Substitutions in an antibody Fv against a Dictyoglomus DUF4387 protein

The site on this DUF4387 domain-containing protein from Dictyoglomus poses a mixed chemical problem. Its helices and loops present hydrophobic side chains among amides, charges and exposed backbone, so a binder must cover the greasy surfaces without leaving polar groups buried and unpaired.

Target sequence: MRHKLIDLAKVIRTKNSGPFILTIDIIFKDSYVYKRLKEIDYFSKVWWAQVYGINLDDVISVIYFDPVSAVKANIKRRVPSGSPGDTDVYGAQQHAPLLEVEIDV

Starting Fv: VH: EVQLVQSGAEVKKPGESLKISCKGSGYTSTNYIIAWVRQMPGKGLEWMGMIYMFRSITRYSPSFQGQVTISADKSITTAYLQWSSLKASDTAMYYCARTKDPTSLEFAYWGQGTLVTVSS VL: DIVMTQTPLSSPVTLGQPASISCRSSQSIADSDGDSWLSWLQQRPGQPPRLLIYKVSNRASGVPDRFSGSGAGTDFTLKISRVEAEDVGVYYCMQVLTTPYTFGGGTKVEIK

The predicted pose of the binder on its target:
Amino acid sequence: MRHKLIDLAKVIRTKNSGPFILTIDIIFKDSYVYKRLKEIDYFSKVWWAQVYGINLDDVISVIYFDPVSAVKANIKRRVPSGSPGDTDVYGAQQHAPLLEVEIDV
Amino acid sequence: EVQLVQSGAEVKKPGESLKISCKGSGYTSTNYIIAWVRQMPGKGLEWMGMIYMFRSITRYSPSFQGQVTISADKSITTAYLQWSSLKASDTAMYYCARTKDPTSLEFAYWGQGTLVTVSS
Amino acid sequence: DIVMTQTPLSSPVTLGQPASISCRSSQSIADSDGDSWLSWLQQRPGQPPRLLIYKVSNRASGVPDRFSGSGAGTDFTLKISRVEAEDVGVYYCMQVLTTPYTFGGGTKVEIK
Repeated sequence: MRHKLIDLAKVIRTKNSGPFILTIDIIFKDSYVYKRLKEIDYFSKVWWAQVYGINLDDVISVIYFDPVSAVKANIKRRVPSGSPGDTDVYGAQQHAPLLEVEIDV
Repeated sequence: EVQLVQSGAEVKKPGESLKISCKGSGYTSTNYIIAWVRQMPGKGLEWMGMIYMFRSITRYSPSFQGQVTISADKSITTAYLQWSSLKASDTAMYYCARTKDPTSLEFAYWGQGTLVTVSS
Repeated sequence: DIVMTQTPLSSPVTLGQPASISCRSSQSIADSDGDSWLSWLQQRPGQPPRLLIYKVSNRASGVPDRFSGSGAGTDFTLKISRVEAEDVGVYYCMQVLTTPYTFGGGTKVEIK
């Protein structure tokens, strides 16, 4: 059955972890749903790269935290925060790419 | 079976616009990338760009940025490649390719190609 | 842009004998986990490209086991253990680590 990610998640949040790194957390409402998605590695580096429209190598890490039913991704910013050319487009749309995502559970 | 069917061959004059299509079939609504690849007569392959179909997020090769537009209609699983003003140097075979699944960059499915001929 | 260089440009091979195609990238195409993101494509005369190998050594569905890939970092090889008539065509390596994705110039395999 297809669900919006925003309906499966308790929390979707982002933060800048430095001038070059965006961190994204997804915390799931249901630990059973989380474990099924983890089992198939649904949130792979390729998946994050496709969702954010970035190079695979810009996805630094993806970490699953079982006790809290969460997945975390760290991605590189294309234009470093605070540089002369920084339009901060990523920052203004930090979790926006995730709002339309649907998942078959 | 997954299939990509491209629109038919085109014969055009310089300055004309063109939009060619890549229609997918044999799969339900899932997250995939469609890439566009150019092959000039007698030459190798060139990646033009791609679109993440579900989100309509596009990435272009710098060589094609501003030269073409990649777009999609998700409701009919179709990706498009379009020119606002064709040049004779746009004469080529154009292929679309789809990733196998949303977790890989395995371009497993290829369209039959669309031959575009631009002559004055 | 990552430049992909293939050798040889042409590989005439006696039917039933092995063929070996080399691909070198101008910089590493390995991700932070150490996986190299290199694919091999086959294009038979008059046909669209066909995926043979992805992530260096994984055969795509329906590809015979006479095709194998190896390598790491910047140096990669496609081998055909016993060339058959249907293997005639042009072979391309392709990197998919970083956009723009780039192809090698191609290697023509033909029966001599």

All structures and binding effects here are computed predictions, not laboratory measurements. Numbering is sequential along each chain, without an antibody numbering scheme. Each trial is compared with the parent, the best design so far, which changes only when a variant improves on it.

1. Q: True or false: heavy-chain R55I strengthens predicted binding. A: False; it is essentially unchanged. Arginine and isoleucine both rest against target Pro97 from CDR-H2, suggesting that this contact needs no positive charge. Heavy-chain Tyr52 also reaches target Ala49, to no evident benefit.

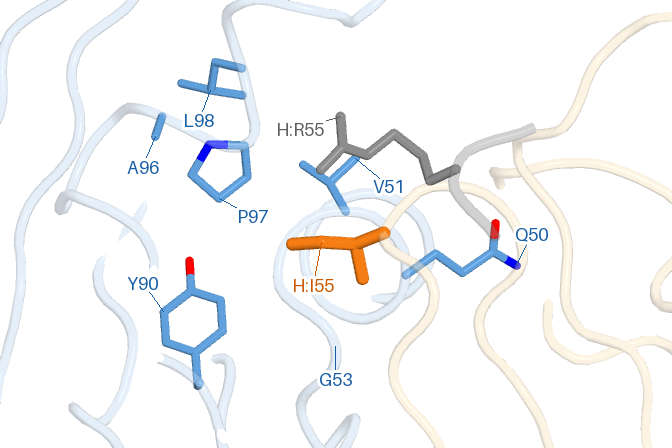
Heavy-chain R55I, with the old side chain gray, the new one orange and target residues, including Val51 and Pro97, blue. Throughout, dashed lines are the polar contacts of just the one model drawn; the text goes by what most predictions agree on, which may be fewer bonds.

2. Q: What is the net effect of heavy-chain R55E+S104Y? A: A large loss in predicted binding. In the parent, Arg55 touches target Pro97, and the backbone of Ser104 in CDR-H3 hydrogen-bonds to target Gln50. The variant cannot be placed reliably. An acid near target Glu100 or a bulky ring near Gln50 could be responsible.

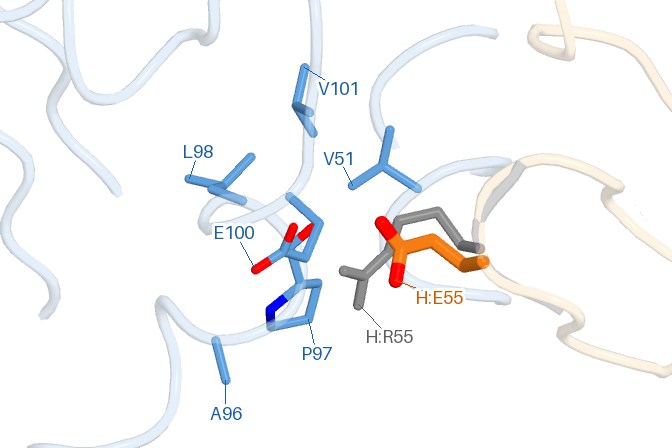
Heavy-chain R55E beside target Pro97, Glu100 and Val101.

3. Q: What is heavy-chain L105M likely to do to binding? A: Enhance it, according to the prediction, and this variant becomes the parent. Both CDR-H3 side chains lie against target Val46 and Leu56, so the contacts alone do not explain the gain. Flexible, unbranched methionine may fit this hydrophobic patch more closely.

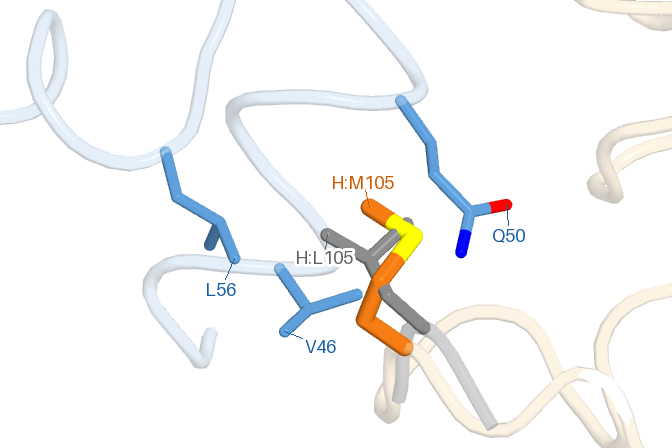
Heavy-chain L105M with target Val46, Gln50 and Leu56.

4. Q: Would heavy-chain T99R + light-chain S32D leave binding unaffected? A: No, predicted binding drops sharply. Heavy-chain Thr99 only grazes target Gln50, while light-chain Ser32 in CDR-L1 hydrogen-bonds to target Lys45 and the Ile60 backbone. No dependable complex emerges for the variant. Aspartate lacks serine's hydroxyl donor and arginine may crowd CDR-H3, but neither effect is isolated.

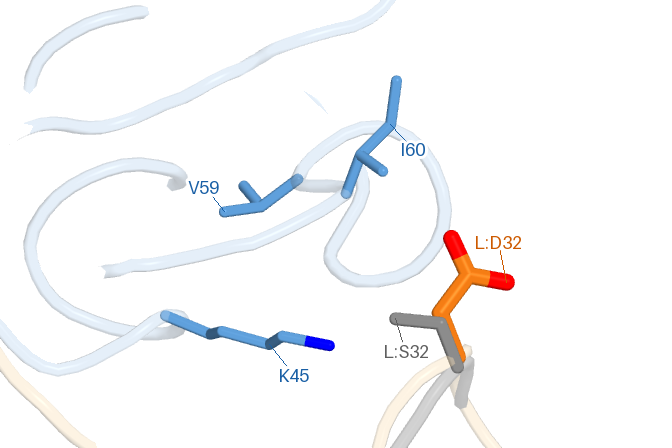
Light-chain S32D, overlaid on the parent's pose, near target Lys45, Val59 and Ile60.

5. Q: Should heavy-chain T103L + light-chain V96M be expected to bind worse than the parent? A: Yes, worse. Heavy-chain Leu103 in CDR-H3 still meets target Tyr42 but loses the backbone hydrogen bond to target Ser44. Light-chain position 96 skims target Leu56 either way, so the missing bond is a plausible cause.

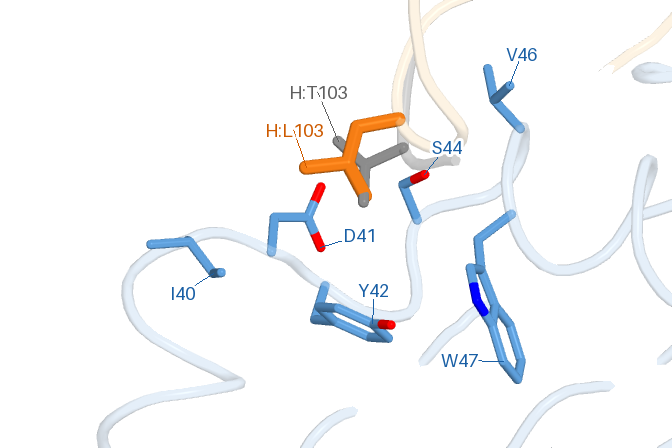
Heavy-chain T103L with target Tyr42, Ser44 and Trp47.

6. Q: Does heavy-chain P102H+M105T improve predicted binding? A: No, it is roughly neutral. His102 trades proline's contacts with target Trp47 for contact with Tyr42 and hydrogen bonds to Ile40, Asp41 and Ser44. The shorter Thr105 keeps target Val46 but loses Leu56. CDR-H2 contacts shift too, and the gains and losses may cancel.

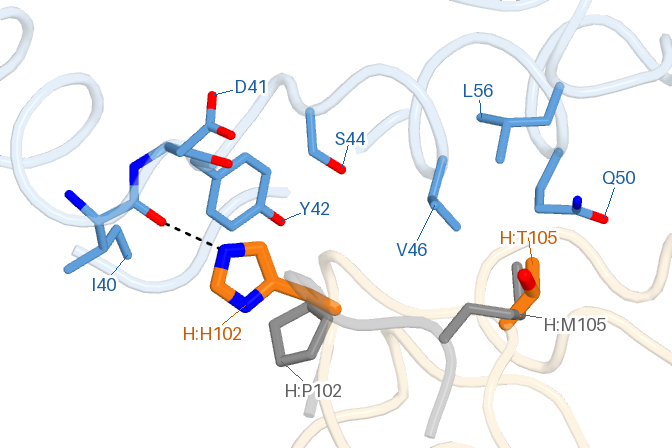
Heavy-chain P102H+M105T near target Tyr42, Ser44, Val46 and Leu56, with the parent overlaid on the new pose.

7. Q: True or false: heavy-chain T28R strengthens modelled binding. A: False; it stays about the same. Thr28 in CDR-H1 scarcely reaches target Arg2, and its replacement finds no lasting partner. This position appears peripheral.

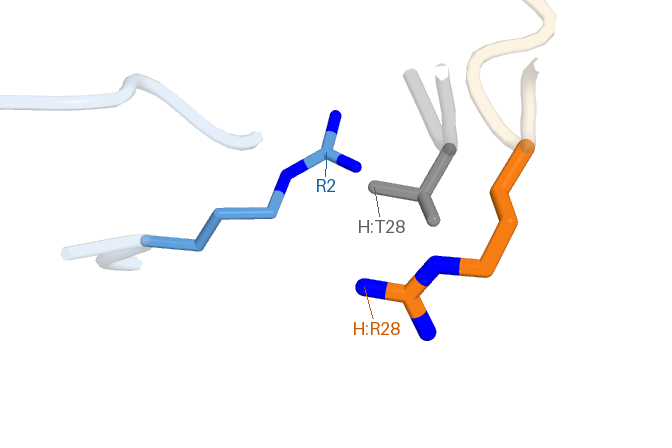
Heavy-chain T28R near target Arg2.

8. Q: What is the net effect of heavy-chain Y32L+T103I? A: A gain in predicted binding, and both substitutions carry forward. Where Tyr32 in CDR-H1 brushes target Gln50, Leu32 bonds to it through its backbone. Ile103 retains the contacts with target Tyr42 and Ser44 and adds nonpolar contact with Trp47, although heavy-chain Pro102 loses its backbone bond to that tryptophan. Either substitution could account for the gain.

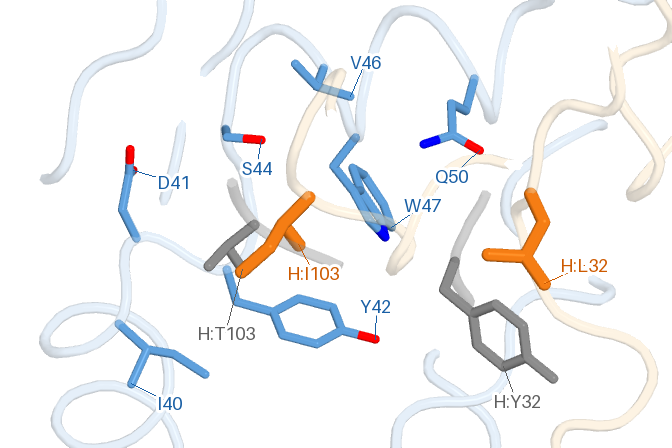
Heavy-chain Y32L+T103I with target Tyr42, Ser44, Trp47 and Gln50.

9. Q: What is heavy-chain I33W+I103S likely to do to binding? A: It is predicted to diminish it greatly. In the parent, Ile33 sits against target Gln50, and Ile103 against target Tyr42 and Trp47. The variant has no trustworthy bound structure. Tryptophan may be too large beside Gln50, while serine offers the aromatic rings little surface.

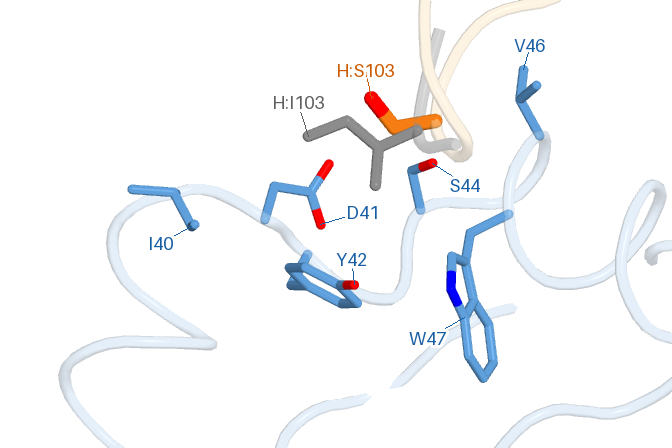
Heavy-chain I103S beside target Tyr42, Ser44 and Trp47.

10. Q: Would heavy-chain I103T + light-chain W37Y leave binding unaffected? A: No, computed binding drops. Heavy-chain Thr103 keeps target Ser44 and Trp47 but loses Tyr42. Light-chain Trp37 in CDR-L1 spans target Val46 and Leu56, whereas tyrosine reaches only Leu56. The smaller ring may cover this patch less well, though the pair does not separate the effects.

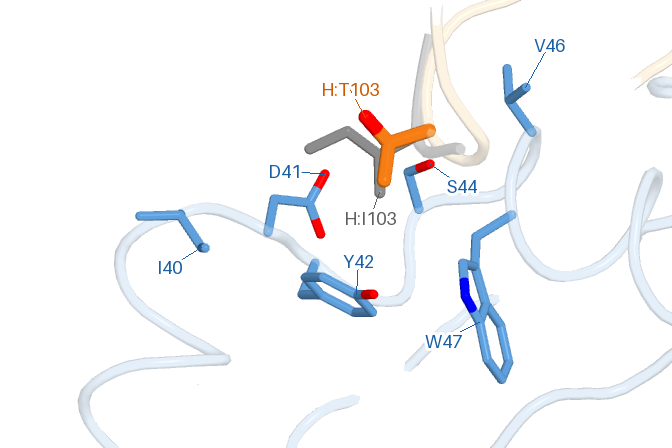
Heavy-chain I103T with target Tyr42, Ser44, Val46 and Trp47.

11. Q: Should heavy-chain F54H+T58N bind worse than the parent? A: No, it is predicted to bind about as well. Like phenylalanine, His54 in CDR-H2 touches target Val51, Glu100 and Val101, and it replaces packing against Pro97 with a hydrogen bond to that residue's backbone. Heavy-chain position 58 stays off the target, and heavy-chain Pro102 loses its bond to target Gln50. A more polar ring seems tolerable here.

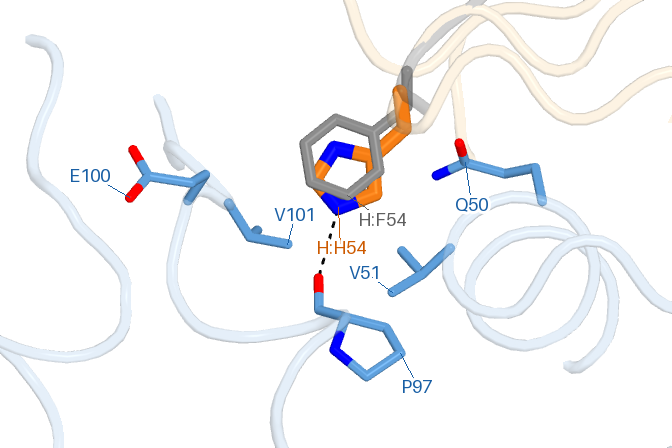
Heavy-chain F54H among target Val51, Pro97, Glu100 and Val101.

12. Q: Does heavy-chain T30Q+P102G improve binding? A: No, the prediction is roughly neutral. Gln30 reaches the backbone of target Glu102 with a hydrogen bond that threonine lacks, and heavy-chain Asn31 settles against target Gln50. However, heavy-chain positions 102 and 32 lose their backbone bonds to Gln50, perhaps offsetting those gains.

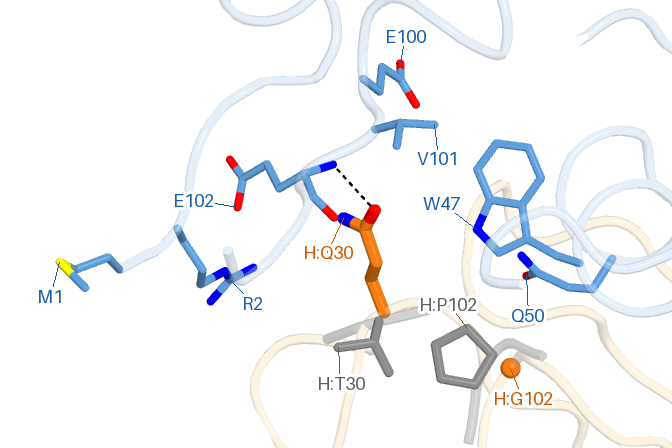
Heavy-chain T30Q+P102G with target Trp47, Gln50 and Glu102.

13. Q: True or false: heavy-chain T30Y + light-chain T98Y strengthens predicted binding. A: False; it hardly changes. Heavy-chain position 30 remains without a steady partner. In CDR-L3, Tyr98 exchanges threonine's hydrogen bond to target Asn55 for contact with Asp57, and its neighbours lose backbone bonds. A new bond from heavy-chain Arg59 to target Asn55 may compensate.

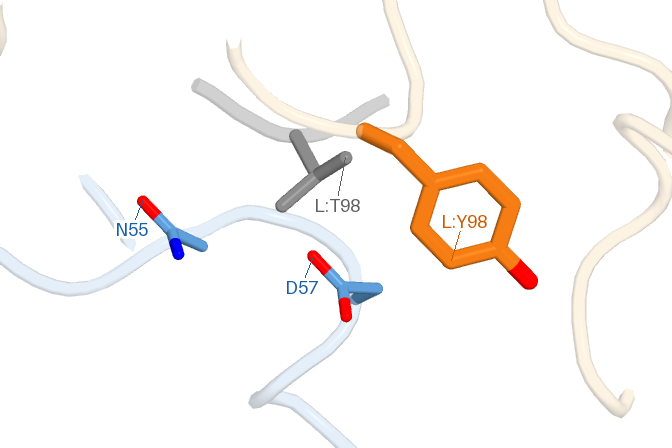
Light-chain T98Y beside target Asn55 and Asp57.

14. Q: What is the net effect of heavy-chain T99H? A: Essentially none on predicted binding. This CDR-H3 position swaps a glancing contact with target Gln50 for one with Val46. Heavy-chain Leu32 and Pro102 lose their backbone bonds to Gln50, suggesting that those particular bonds are dispensable.

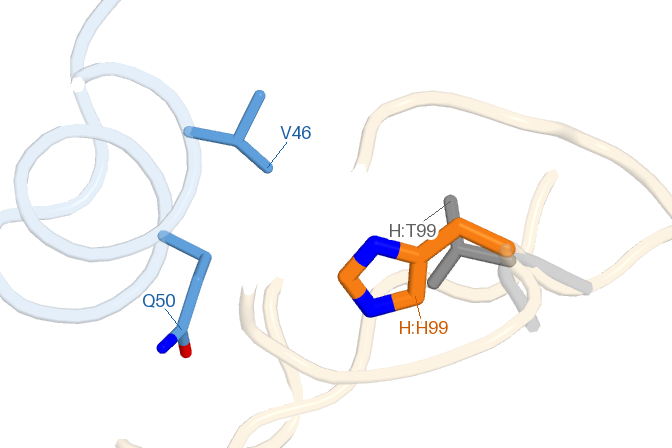
Heavy-chain T99H near target Val46 and Gln50.

15. Q: What is heavy-chain L32W + light-chain D33E likely to do to binding? A: A steep decline is predicted. Heavy-chain Trp32 preserves the backbone bond to target Gln50. Light-chain Asp33 in CDR-L1 forms a salt bridge with target Lys45, but glutamate merely lies against it. The extra methylene may misplace the charge, although tryptophan's bulk could also contribute.

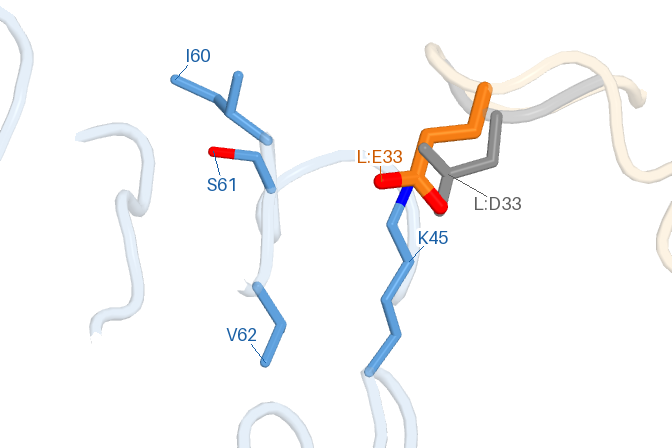
Light-chain D33E with target Lys45, Ile60, Ser61 and Val62.

16. Q: Would heavy-chain F54P + light-chain T99K leave binding unaffected? A: No, modelled binding falls far below the parent's. Heavy-chain Phe54 covers the target patch around Val51 and Pro97, while light-chain Thr99 in CDR-L3 bonds to target Asn55 through backbone and side chain. The variant's placement is uncertain. Proline removes the aromatic face and lysine the short hydroxyl, and either loss could be costly.

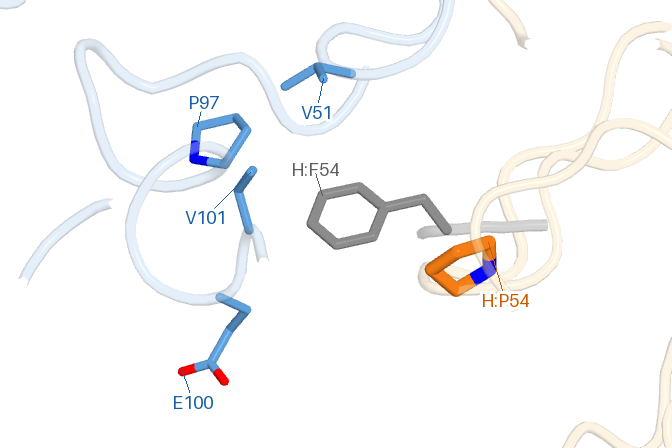
Heavy-chain F54P, overlaid on the parent's pose, with target Val51, Pro97, Glu100 and Val101.

17. Q: Should heavy-chain Y52P + light-chain L97F be expected to bind worse than the parent? A: Yes, far worse. Heavy-chain Tyr52 lies along target Gln50 and Gly53 and bonds to the Ile54 backbone. Light-chain Leu97 pairs backbones with target Leu56 and touches Asp57. With no reliable structure for the variant, the cause is conjectural: proline may distort CDR-H2, or phenylalanine may crowd CDR-L3.

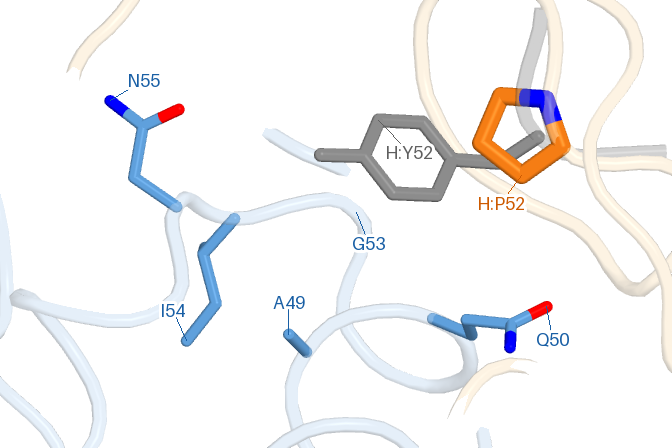
Heavy-chain Y52P, overlaid on the parent's pose, near target Gln50, Gly53 and Ile54.

18. Q: Does heavy-chain N31I+I103T improve predicted binding? A: Yes, and both substitutions are kept. Asn31 in CDR-H1 only brushes the target, whereas Ile31 nestles against target Gln50 and Val51. Thr103 gives up target Trp47 but holds Tyr42 and Ser44, and heavy-chain Ile33 and Thr99 gain hydrogen bonds to Gln50. Better nonpolar packing by Ile31 is a reasonable explanation, though it is not tested alone.

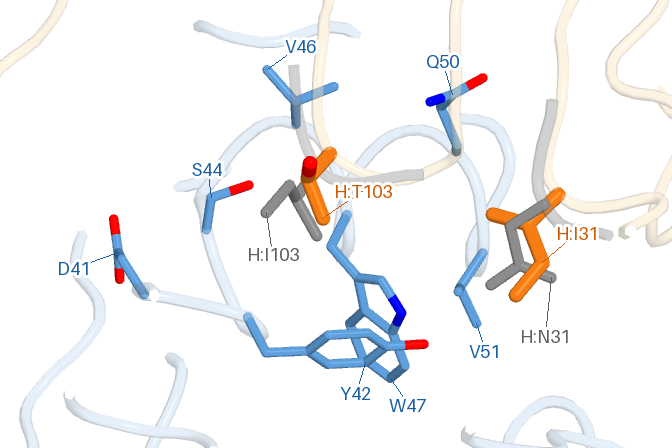
Heavy-chain N31I+I103T with target Tyr42, Ser44, Gln50 and Val51.

The best design overall is the trial 18 variant, predicted to bind far better than the start and modelled with a confident interface. It carries heavy-chain N31I+Y32L+L105M, with position 103 back at threonine and the light chain unchanged.

Final Fv: VH: EVQLVQSGAEVKKPGESLKISCKGSGYTSTILIIAWVRQMPGKGLEWMGMIYMFRSITRYSPSFQGQVTISADKSITTAYLQWSSLKASDTAMYYCARTKDPTSMEFAYWGQGTLVTVSS VL: DIVMTQTPLSSPVTLGQPASISCRSSQSIADSDGDSWLSWLQQRPGQPPRLLIYKVSNRASGVPDRFSGSGAGTDFTLKISRVEAEDVGVYYCMQVLTTPYTFGGGTKVEIK

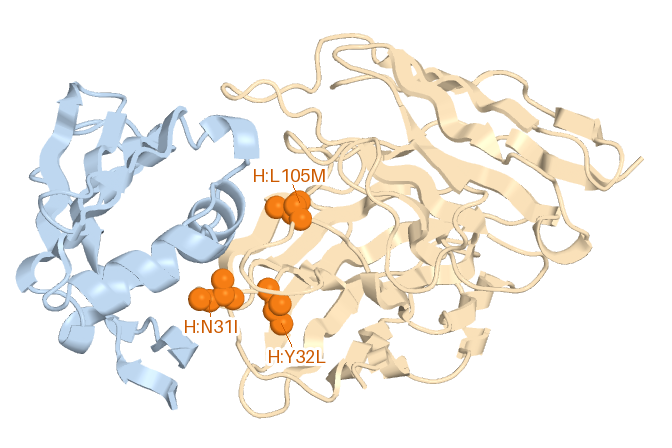
The final complex, with the target pale blue, the binder pale orange and side chains that differ from the start as orange spheres.

What does this target want from a binder? The predictions favor aliphatic side chains at heavy-chain positions 31 to 33, near target Gln50 and Val51, with hydrogen bonds to that glutamine from CDR-H1 and CDR-H3. They favor heavy-chain Met105 and light-chain Trp37 over target Val46 and Leu56, and aromatic rings at heavy-chain positions 52 and 54. At heavy-chain position 103, beta-branched threonine or isoleucine can meet target Tyr42 while keeping the backbone bond to Ser44. For the polar contacts, they favor short light-chain residues: Ser32 and Asp33 at target Lys45, and Thr99 at target Asn55.

The predictions argue against prolines in place of the CDR-H2 rings, tryptophan at heavy-chain position 32 or 33, and changes to those short polar light-chain residues, even when the charge is conserved. Each of these cautions comes from paired substitutions, so individual blame remains uncertain. Changes at peripheral heavy-chain positions 28, 30 and 58 show no predicted benefit in the variants tried.